Mutating a minibinder against peptide deformylase

The target was peptide deformylase: MAIHTILQYPDQRLRQEAAPIETITPEIHQLIDDMAETMYSASGAGLAATQIGKPLQLFLVDTAEEHQKSDLRTFINPVILSKEGVINSTEGCLSFPGARVNIDRAASIVVQAQDRQGNAFELTASGFLAIAIQHEYDHLTGTLIIDRVGPLQKRMLHRKMITRSVNHSTNQYPNHVVGISRAFM

The starting minibinder was: MSERIREARRRMYERRRFLALLGLPPDEDRSDEYPEALERLVAEGRLSPEQAEFFRRLLRERR

Co-folded model of the target and the binder:
Amino acid sequence: MAIHTILQYPDQRLRQEAAPIETITPEIHQLIDDMAETMYSASGAGLAATQIGKPLQLFLVDTAEEHQKSDLRTFINPVILSKEGVINSTEGCLSFPGARVNIDRAASIVVQAQDRQGNAFELTASGFLAIAIQHEYDHLTGTLIIDRVGPLQKRMLHRKMITRSVNHSTNQYPNHVVGISRAFM
Amino acid sequence: MSERIREARRRMYERRRFLALLGLPPDEDRSDEYPEALERLVAEGRLSPEQAEFFRRLLRERR
Repeated sequence: MAIHTILQYPDQRLRQEAAPIETITPEIHQLIDDMAETMYSASGAGLAATQIGKPLQLFLVDTAEEHQKSDLRTFINPVILSKEGVINSTEGCLSFPGARVNIDRAASIVVQAQDRQGNAFELTASGFLAIAIQHEYDHLTGTLIIDRVGPLQKRMLHRKMITRSVNHSTNQYPNHVVGISRAFM
Repeated sequence: MSERIREARRRMYERRRFLALLGLPPDEDRSDEYPEALERLVAEGRLSPEQAEFFRRLLRERR
């Protein structure tokens, strides 16, 4: 098992379109396990393979609260079949450290995918789980949270990310940002 | 789920509790600030010896 480096914006590999996984090999199982360890080590509720430089149609989510058993879910070759309603979310992303943005997402979705054993499944999701799945699904086509905000916010976030490595303490997130955001994706 | 993955999840929540105790945002890398804040809480008697050792180990693992 290995911890992978999570790519940070503006790394161009985040823009790659993910390829389908044709065969779930032992190497894919190892990648899933490495991604789970990487996701938790970075305090994430989700992680897409694209974010670790593997342009494959694969992401993980775990939206369980601390007092619950883990609910680690694997999505291989996912397709969102339907979307209903609108909910505004405040989202962070492991590829945008220190950033939070408000994004309108579908309030409910139906998604088809394969699990880690290759078994097809269909899931109706709402709430935070639906938000997390839509967030990770975007990564598979190179869509990032910076693409989901208006032009002014996009410029501000871009500038923040470009200067982040020089100045960690003066970002647009004060020390105690406590919005409705609950996890990093 | 393998033991390493369970451990990673457990450590995630321990980090979140640690940051909350220090009054720091859980989603921001402020690791340069943590050693001084940690020792202040220890000096104030607000951490058990077990908590203090856990947080010191956590800080070393991030570096």

Nothing here was measured in a laboratory; the structures and outcomes are all computational predictions.

1. Carrying D29W, the binder was predicted to bind like its parent, the starting design, which stayed in place. In a binder loop, D29 had only grazed the target's R164, and tryptophan found no lasting partner. The pose shifted: binder R4 settled against target E37, while binder R9 lost a hydrogen bond to the backbone of target E65.

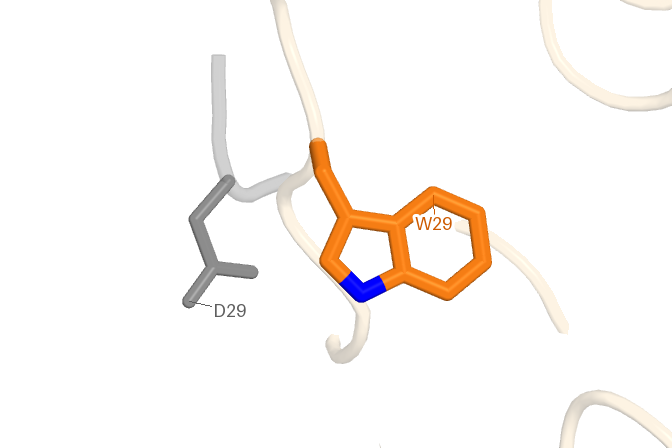
D29W, with the old binder laid onto the new pose, the old side chain gray and the new one orange; target residues, blue in close-ups, are too distant to appear. The close-ups each come from a single predicted structure, whose polar contacts are dashed; the text counts only contacts that most of the models share.

2. So here's the deal with the I5M+R9H+M12E+E28I candidate: it was predicted to bind worse, and no reliable pose emerged. On the parent's first helix, I5, R9 and M12 all leaned on the target's Y40, and R9 formed a salt bridge with target D62. Loop residue E28 hardly reached the target. Disturbing that helix face was a plausible cause, though no single mutation could be blamed.

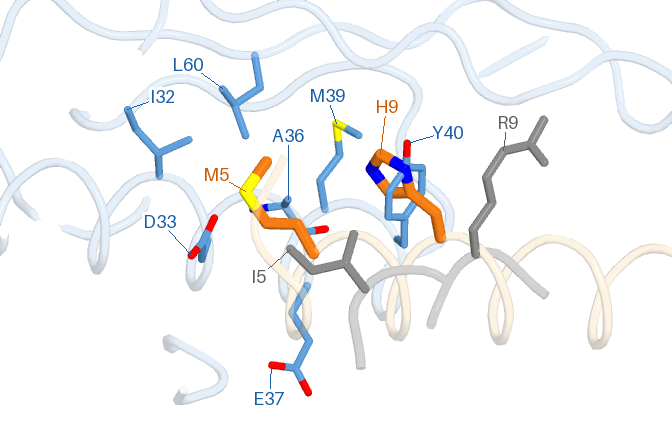
R9H and I5M laid onto the parent's pose, with target D33, A36, E37 and Y40.

3. The predicted outcome of M1I+S2W was a less stable complex. At the binder's N-terminus, M1 had rested against target L72, while S2 had no regular partner. The candidate could not be placed with confidence, so it was unclear whether the branched isoleucine or the bulky tryptophan was responsible.

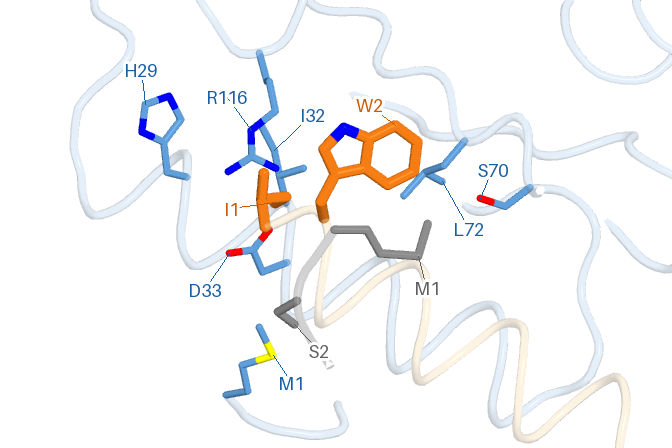
M1I and S2W laid onto the parent's pose, with target H29, D33 and L72.

4. With R4Y+D27Y, the binder was expected to bind worse than the parent, and its pose was uncertain. R4 in the first helix had formed a salt bridge with target E37, and D27 in the loop with target R100. Neutral tyrosines could preserve neither charge pair, but the cost of each mutation was not separated.

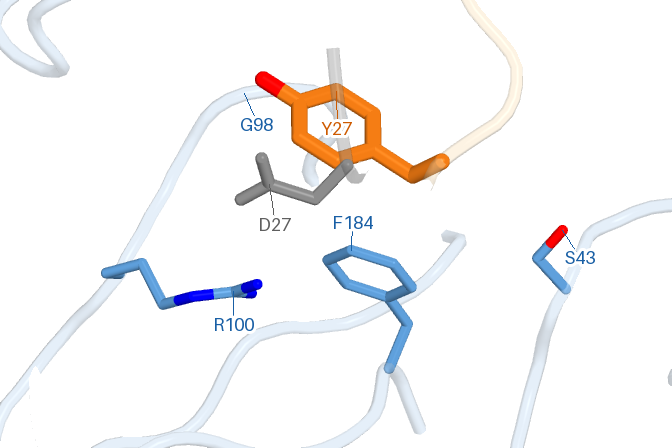
D27Y laid onto the parent's pose, with target G98, R100 and F184.

5. Here's the deal with M1L+R4K+Y13E+P25I: modelled binding was weaker, with no dependable pose. Binder M1 and R4 had met target L72 and E37, respectively, while loop residue P25 just brushed target H176. Y13, on the first helix, had hydrogen-bonded to the backbone of target A64 and lain against E66. A glutamate there might have been repelled by E66, although the other mutations could also have mattered.

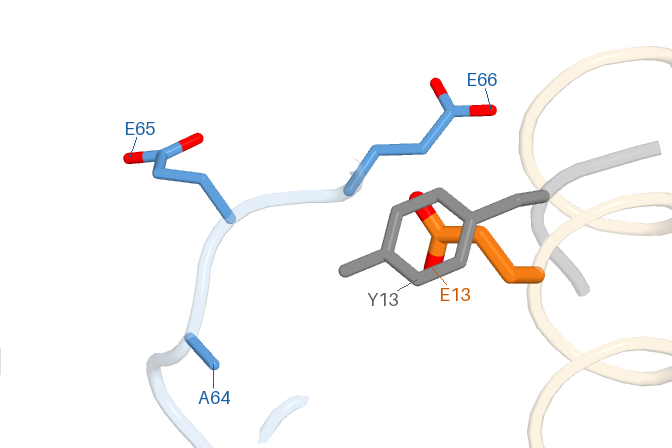
Y13E laid onto the parent's pose, with target A64, E65 and E66.

6. The computed outcome of S2E+R9K+M12R+R15F was a destabilized complex with no convincing arrangement. Binder S2 had lacked a steady partner, but R9 had paired with target D62, M12 had covered target Y40 and S43, and R15 had hydrogen-bonded to target S43 and the backbone of Y40 and S41. Phenylalanine could not donate those bonds, and lysine kept arginine's charge without its shape. Any of these changes might have contributed.

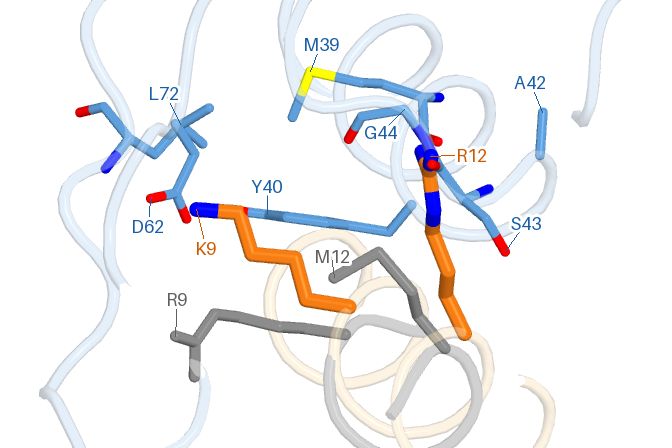
R9K and M12R laid onto the parent's pose, with target Y40, S43 and D62.

7. Carrying R9I alone, the binder was predicted to bind worse than the parent. The arginine had lain against target Y40 and S70, paired with D62, and hydrogen-bonded to the backbone of E65 and Q68. With isoleucine there was no trustworthy pose, suggesting that a short hydrophobic side chain could not replace arginine's reach and polar tip.

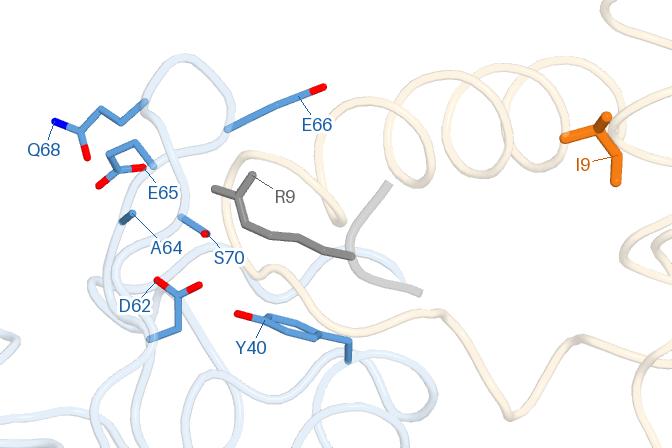
R9I laid onto the parent's pose, with target Y40, D62, E65, Q68 and S70.

8. So here's the deal with R9E: it was expected to bind worse, and it too could not be reliably placed. Reversing the charge removed the partner of target D62 and would have brought an acid toward an already acidic patch. Since neutral isoleucine had also fared poorly, losing arginine's interactions may have been enough, even without repulsion.

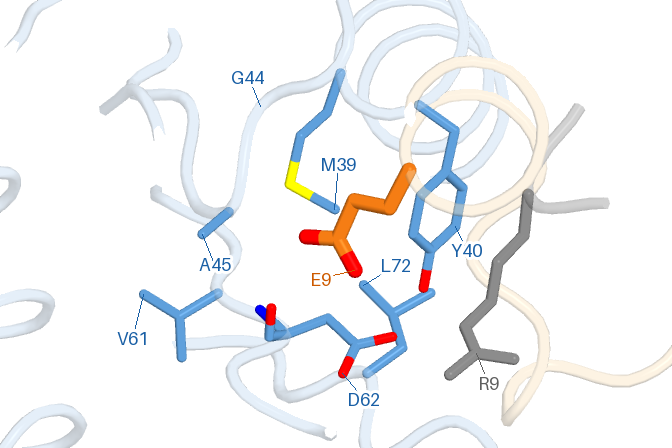
R9E laid onto the parent's pose, with target M39, Y40 and D62.

9. The outcome of Y13E+R15S+R17N+E28Y was a predicted loss of complex stability, with the pose unresolved. In the binder's first helix, Y13 had touched target E66, R17 had formed a salt bridge with it, and R15 had reached target Y40, S41 and S43. Binder E28 had been peripheral. Shortening both arginines while adding an acid beside E66 plausibly spoiled the match. The starting design remained the parent.

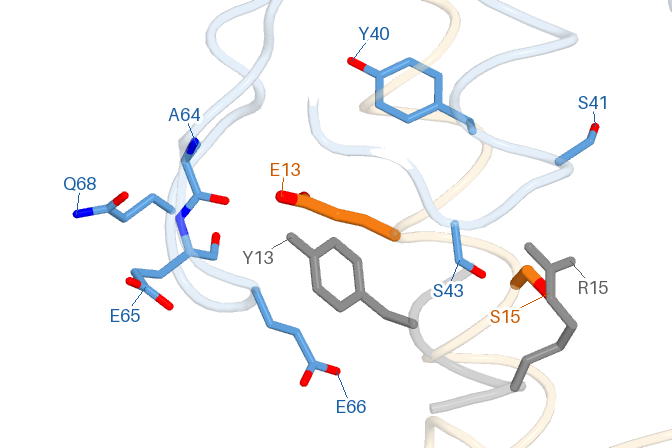
R15S and Y13E laid onto the parent's pose, with target Y40, S41, S43 and E66.

10. Carrying Y13F, the binder was predicted to bind better, and it became the new parent. Removing the hydroxyl went with loss of the hydrogen bond to the backbone of target A64, but the ring now lay against target E65 as well as E66. In the shifted pose, binder R16 gained a hydrogen bond to the backbone of target S43. Apparently the ring's packing mattered more than its polar tip; even glutamates offer carbon atoms to rest on.

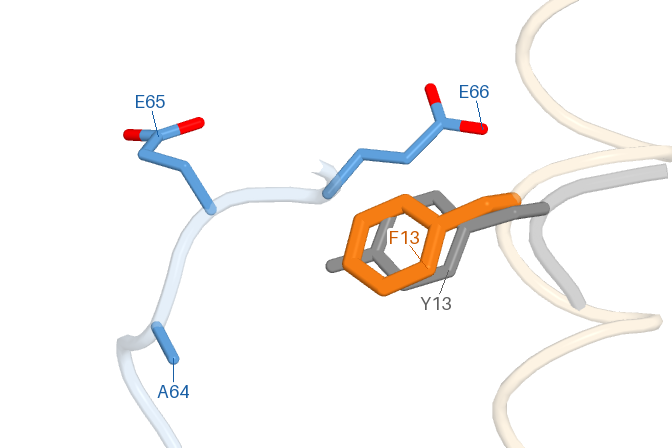
Y13F, with target A64, E65 and E66.

11. Here's the deal with the M12Y candidate: its predicted binding was far worse than the parent's. Methionine had fitted against target Y40 and S43, whereas tyrosine yielded no credible pose. A rigid ring may have been harder to accommodate than a flexible chain in this particular parent, but the contacts did not establish why.

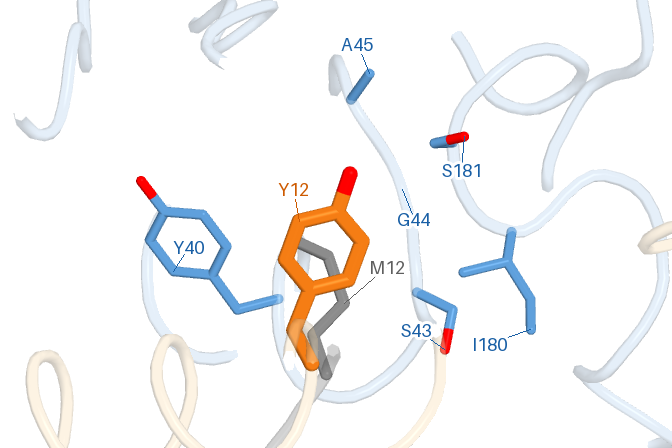
M12Y, with target Y40, S43, G44 and A45.

12. The modelled outcome of L21A+E28F+D29W+E36H was a more stable complex, and all four mutations were carried forward. In the parent, loop residue D29 had a salt bridge with target R164; after a shift in pose, W29 instead hydrogen-bonded to target S43, and binder R17 added packing against target E66. Binder positions 21, 28 and 36 made no persistent target contact before or after. D29W alone had made little difference in the starting design, so the credit belonged to the combination in this parent.

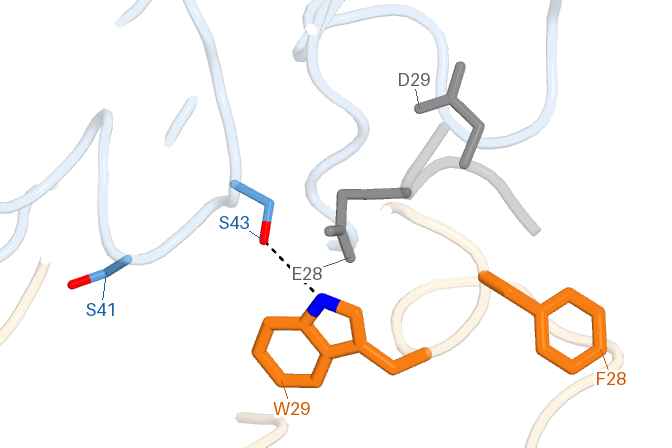
D29W and E28F, with the old binder laid onto the new pose and target S41 and S43 drawn.

13. With I5W+R9S+P26E+R63E, the binder was computed to bind worse than the parent. W5 kept isoleucine's neighbours and also reached target L72, E26 met target A183 where proline had met R182, and position 63 stayed out of contact. S9 still touched target Y40 but lost the salt bridge to D62 and the backbone hydrogen bonds. As the pose moved, binder F13 and R30 gained contacts, while R17 lost its salt bridge to target E66. The lost polar interactions probably outweighed the gains.

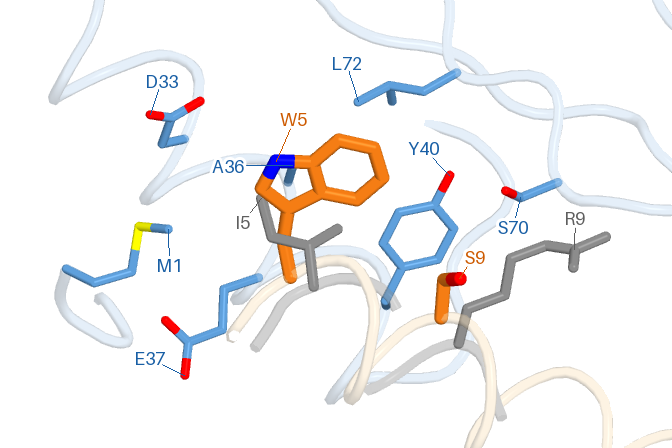
I5W and R9S, with target D33, A36, E37, Y40 and L72.

14. So here's the deal with R4P: predicted binding was about the same, and the parent was kept. Proline still touched the target's M1 but gave up arginine's packing and salt bridge with target E37, while binder R30 picked up a contact with target P97. That salt bridge seemed dispensable, and proline was perhaps tolerated because it sat near the start of the helix, where it is least disruptive.

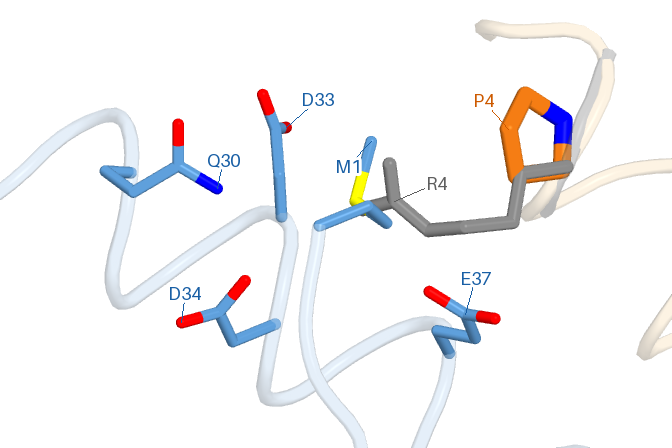
R4P, with target M1, D33 and E37.

15. The predicted outcome of M12Y+Y34F was a far more stable complex, and this candidate became the parent. Y12 lay against target Y40 and S43, as methionine had, while position 34 in the second helix had no steady target contact either way. The pose shifted, giving binder R16 a salt bridge with target E65, binder P25 a contact with target R100, and binder P26 a backbone hydrogen bond to target S43. M12Y alone had done very poorly in an earlier parent, so its effect apparently depended on Y34F, the mutations adopted in between, or both.

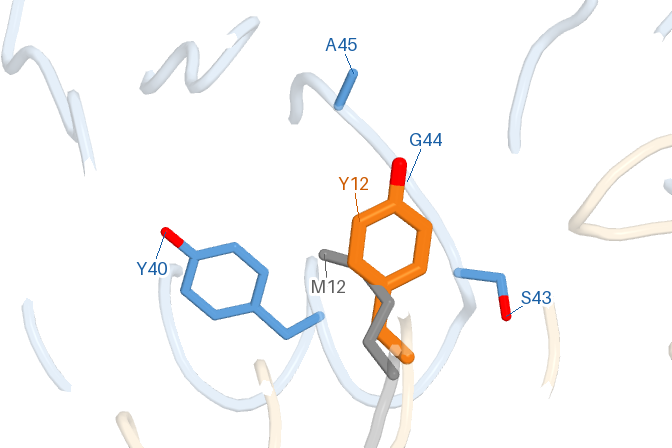
M12Y, with target Y40, S43, G44 and A45.

16. Carrying R9S+R40Q, the binder was expected to bind worse than the parent. Serine stayed against target Y40 but lost target S70 and the salt bridge to D62; binder position 40, in the second helix, engaged the target in neither form. In the altered pose, binder Y12 and F13 gained packing, while M1, I5 and R15 lost contacts. Given the earlier single mutations at position 9, losing that arginine was the likelier cause.

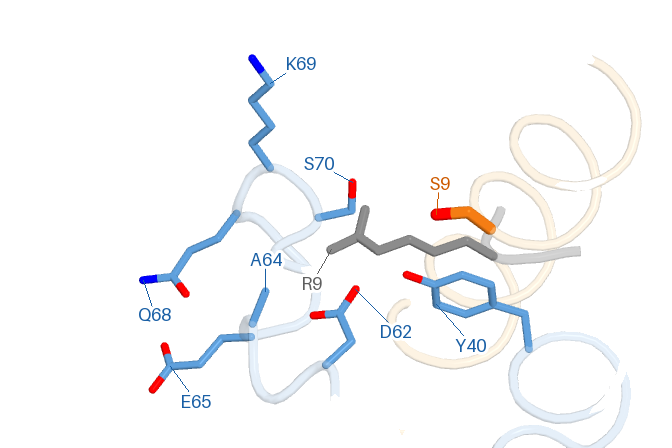
R9S, with target Y40, D62 and S70.

17. Here's the deal with R30A: modelled binding was far weaker. From the binder's loop, R30 had nestled against target A42 and P97 and hydrogen-bonded to the backbone of L94. Alanine held on to none of them. The pose shifted, and binder P25, D27 and W29 lost contacts with target R100, G98 and A42, respectively. The long arginine side chain appeared to anchor the surrounding loop.

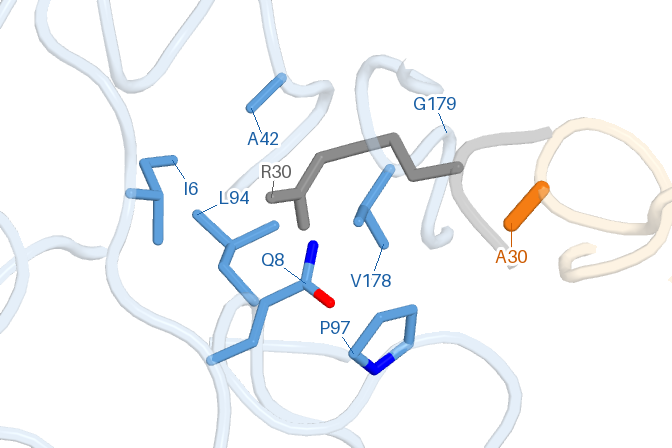
R30A, with target A42, L94 and P97.

18. The computed outcome of R4Y+F13R was a greatly destabilized complex without a reliable pose, so the parent stood. Binder R4 had engaged target M1 and E37, and F13 had rested on target E65 and E66. Arginine might have seemed a natural partner for those glutamates, but it removed the aromatic ring. That loss was a plausible cause, although R4Y had also appeared in an earlier unfavorable candidate and could not be cleared.

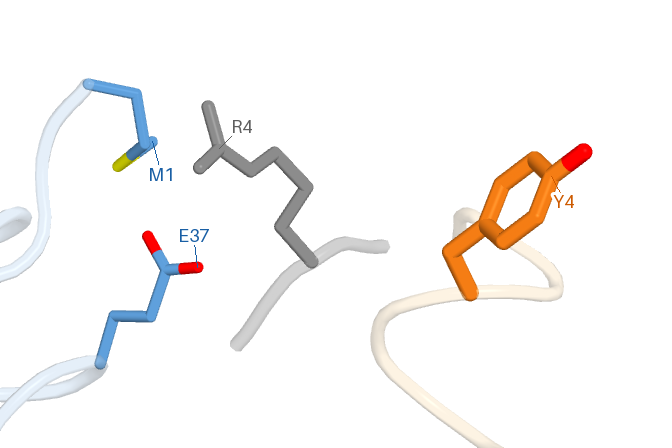
R4Y laid onto the parent's pose, with target M1 and E37.

The best design was candidate 15, which carried M12Y+Y13F+L21A+E28F+D29W+Y34F+E36H. It was predicted to bind far better than the starting design, with a confidently modelled interface.

Its sequence was: MSERIREARRRYFERRRFLAALGLPPDFWRSDEFPHALERLVAEGRLSPEQAEFFRRLLRERR

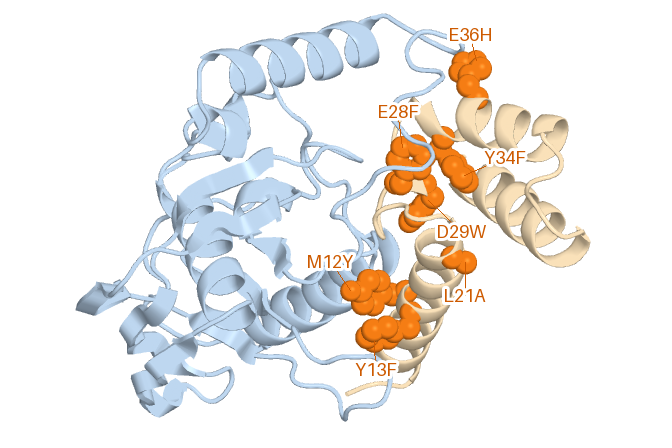
The whole final complex, with the target pale blue, the binder pale orange, and side chains that differ from the start shown as orange spheres.

So what did this target want from a binder? The predictions favored a first helix that set I5, R9 and Y12 against the target's Y40, although tyrosine at 12 was favorable only in the later sequence context. They favored arginine at 9 to reach target D62, and phenylalanine over tyrosine at 13 to lie along target E65 and E66. Binder R16 and R17 paired with those glutamates, and R15 supplied hydrogen bonds around target S41, though none of these arginines was tested alone. In the binder's loop, the predictions strongly favored keeping R30 against target A42, L94 and P97, with W29 beside it reaching target S43. Further along, the binder's acidic D32 and E33, never mutated, met target R164 and K160.

The changes to avoid, by these predictions, were replacing binder R9 or trimming R30 to alanine. Charged residues at binder positions 12 or 13 and tyrosine at 4 also looked unfavorable, but were tried only alongside other mutations. And since the same mutation could fare very differently from one candidate to another, each had to be judged in the sequence that carried it.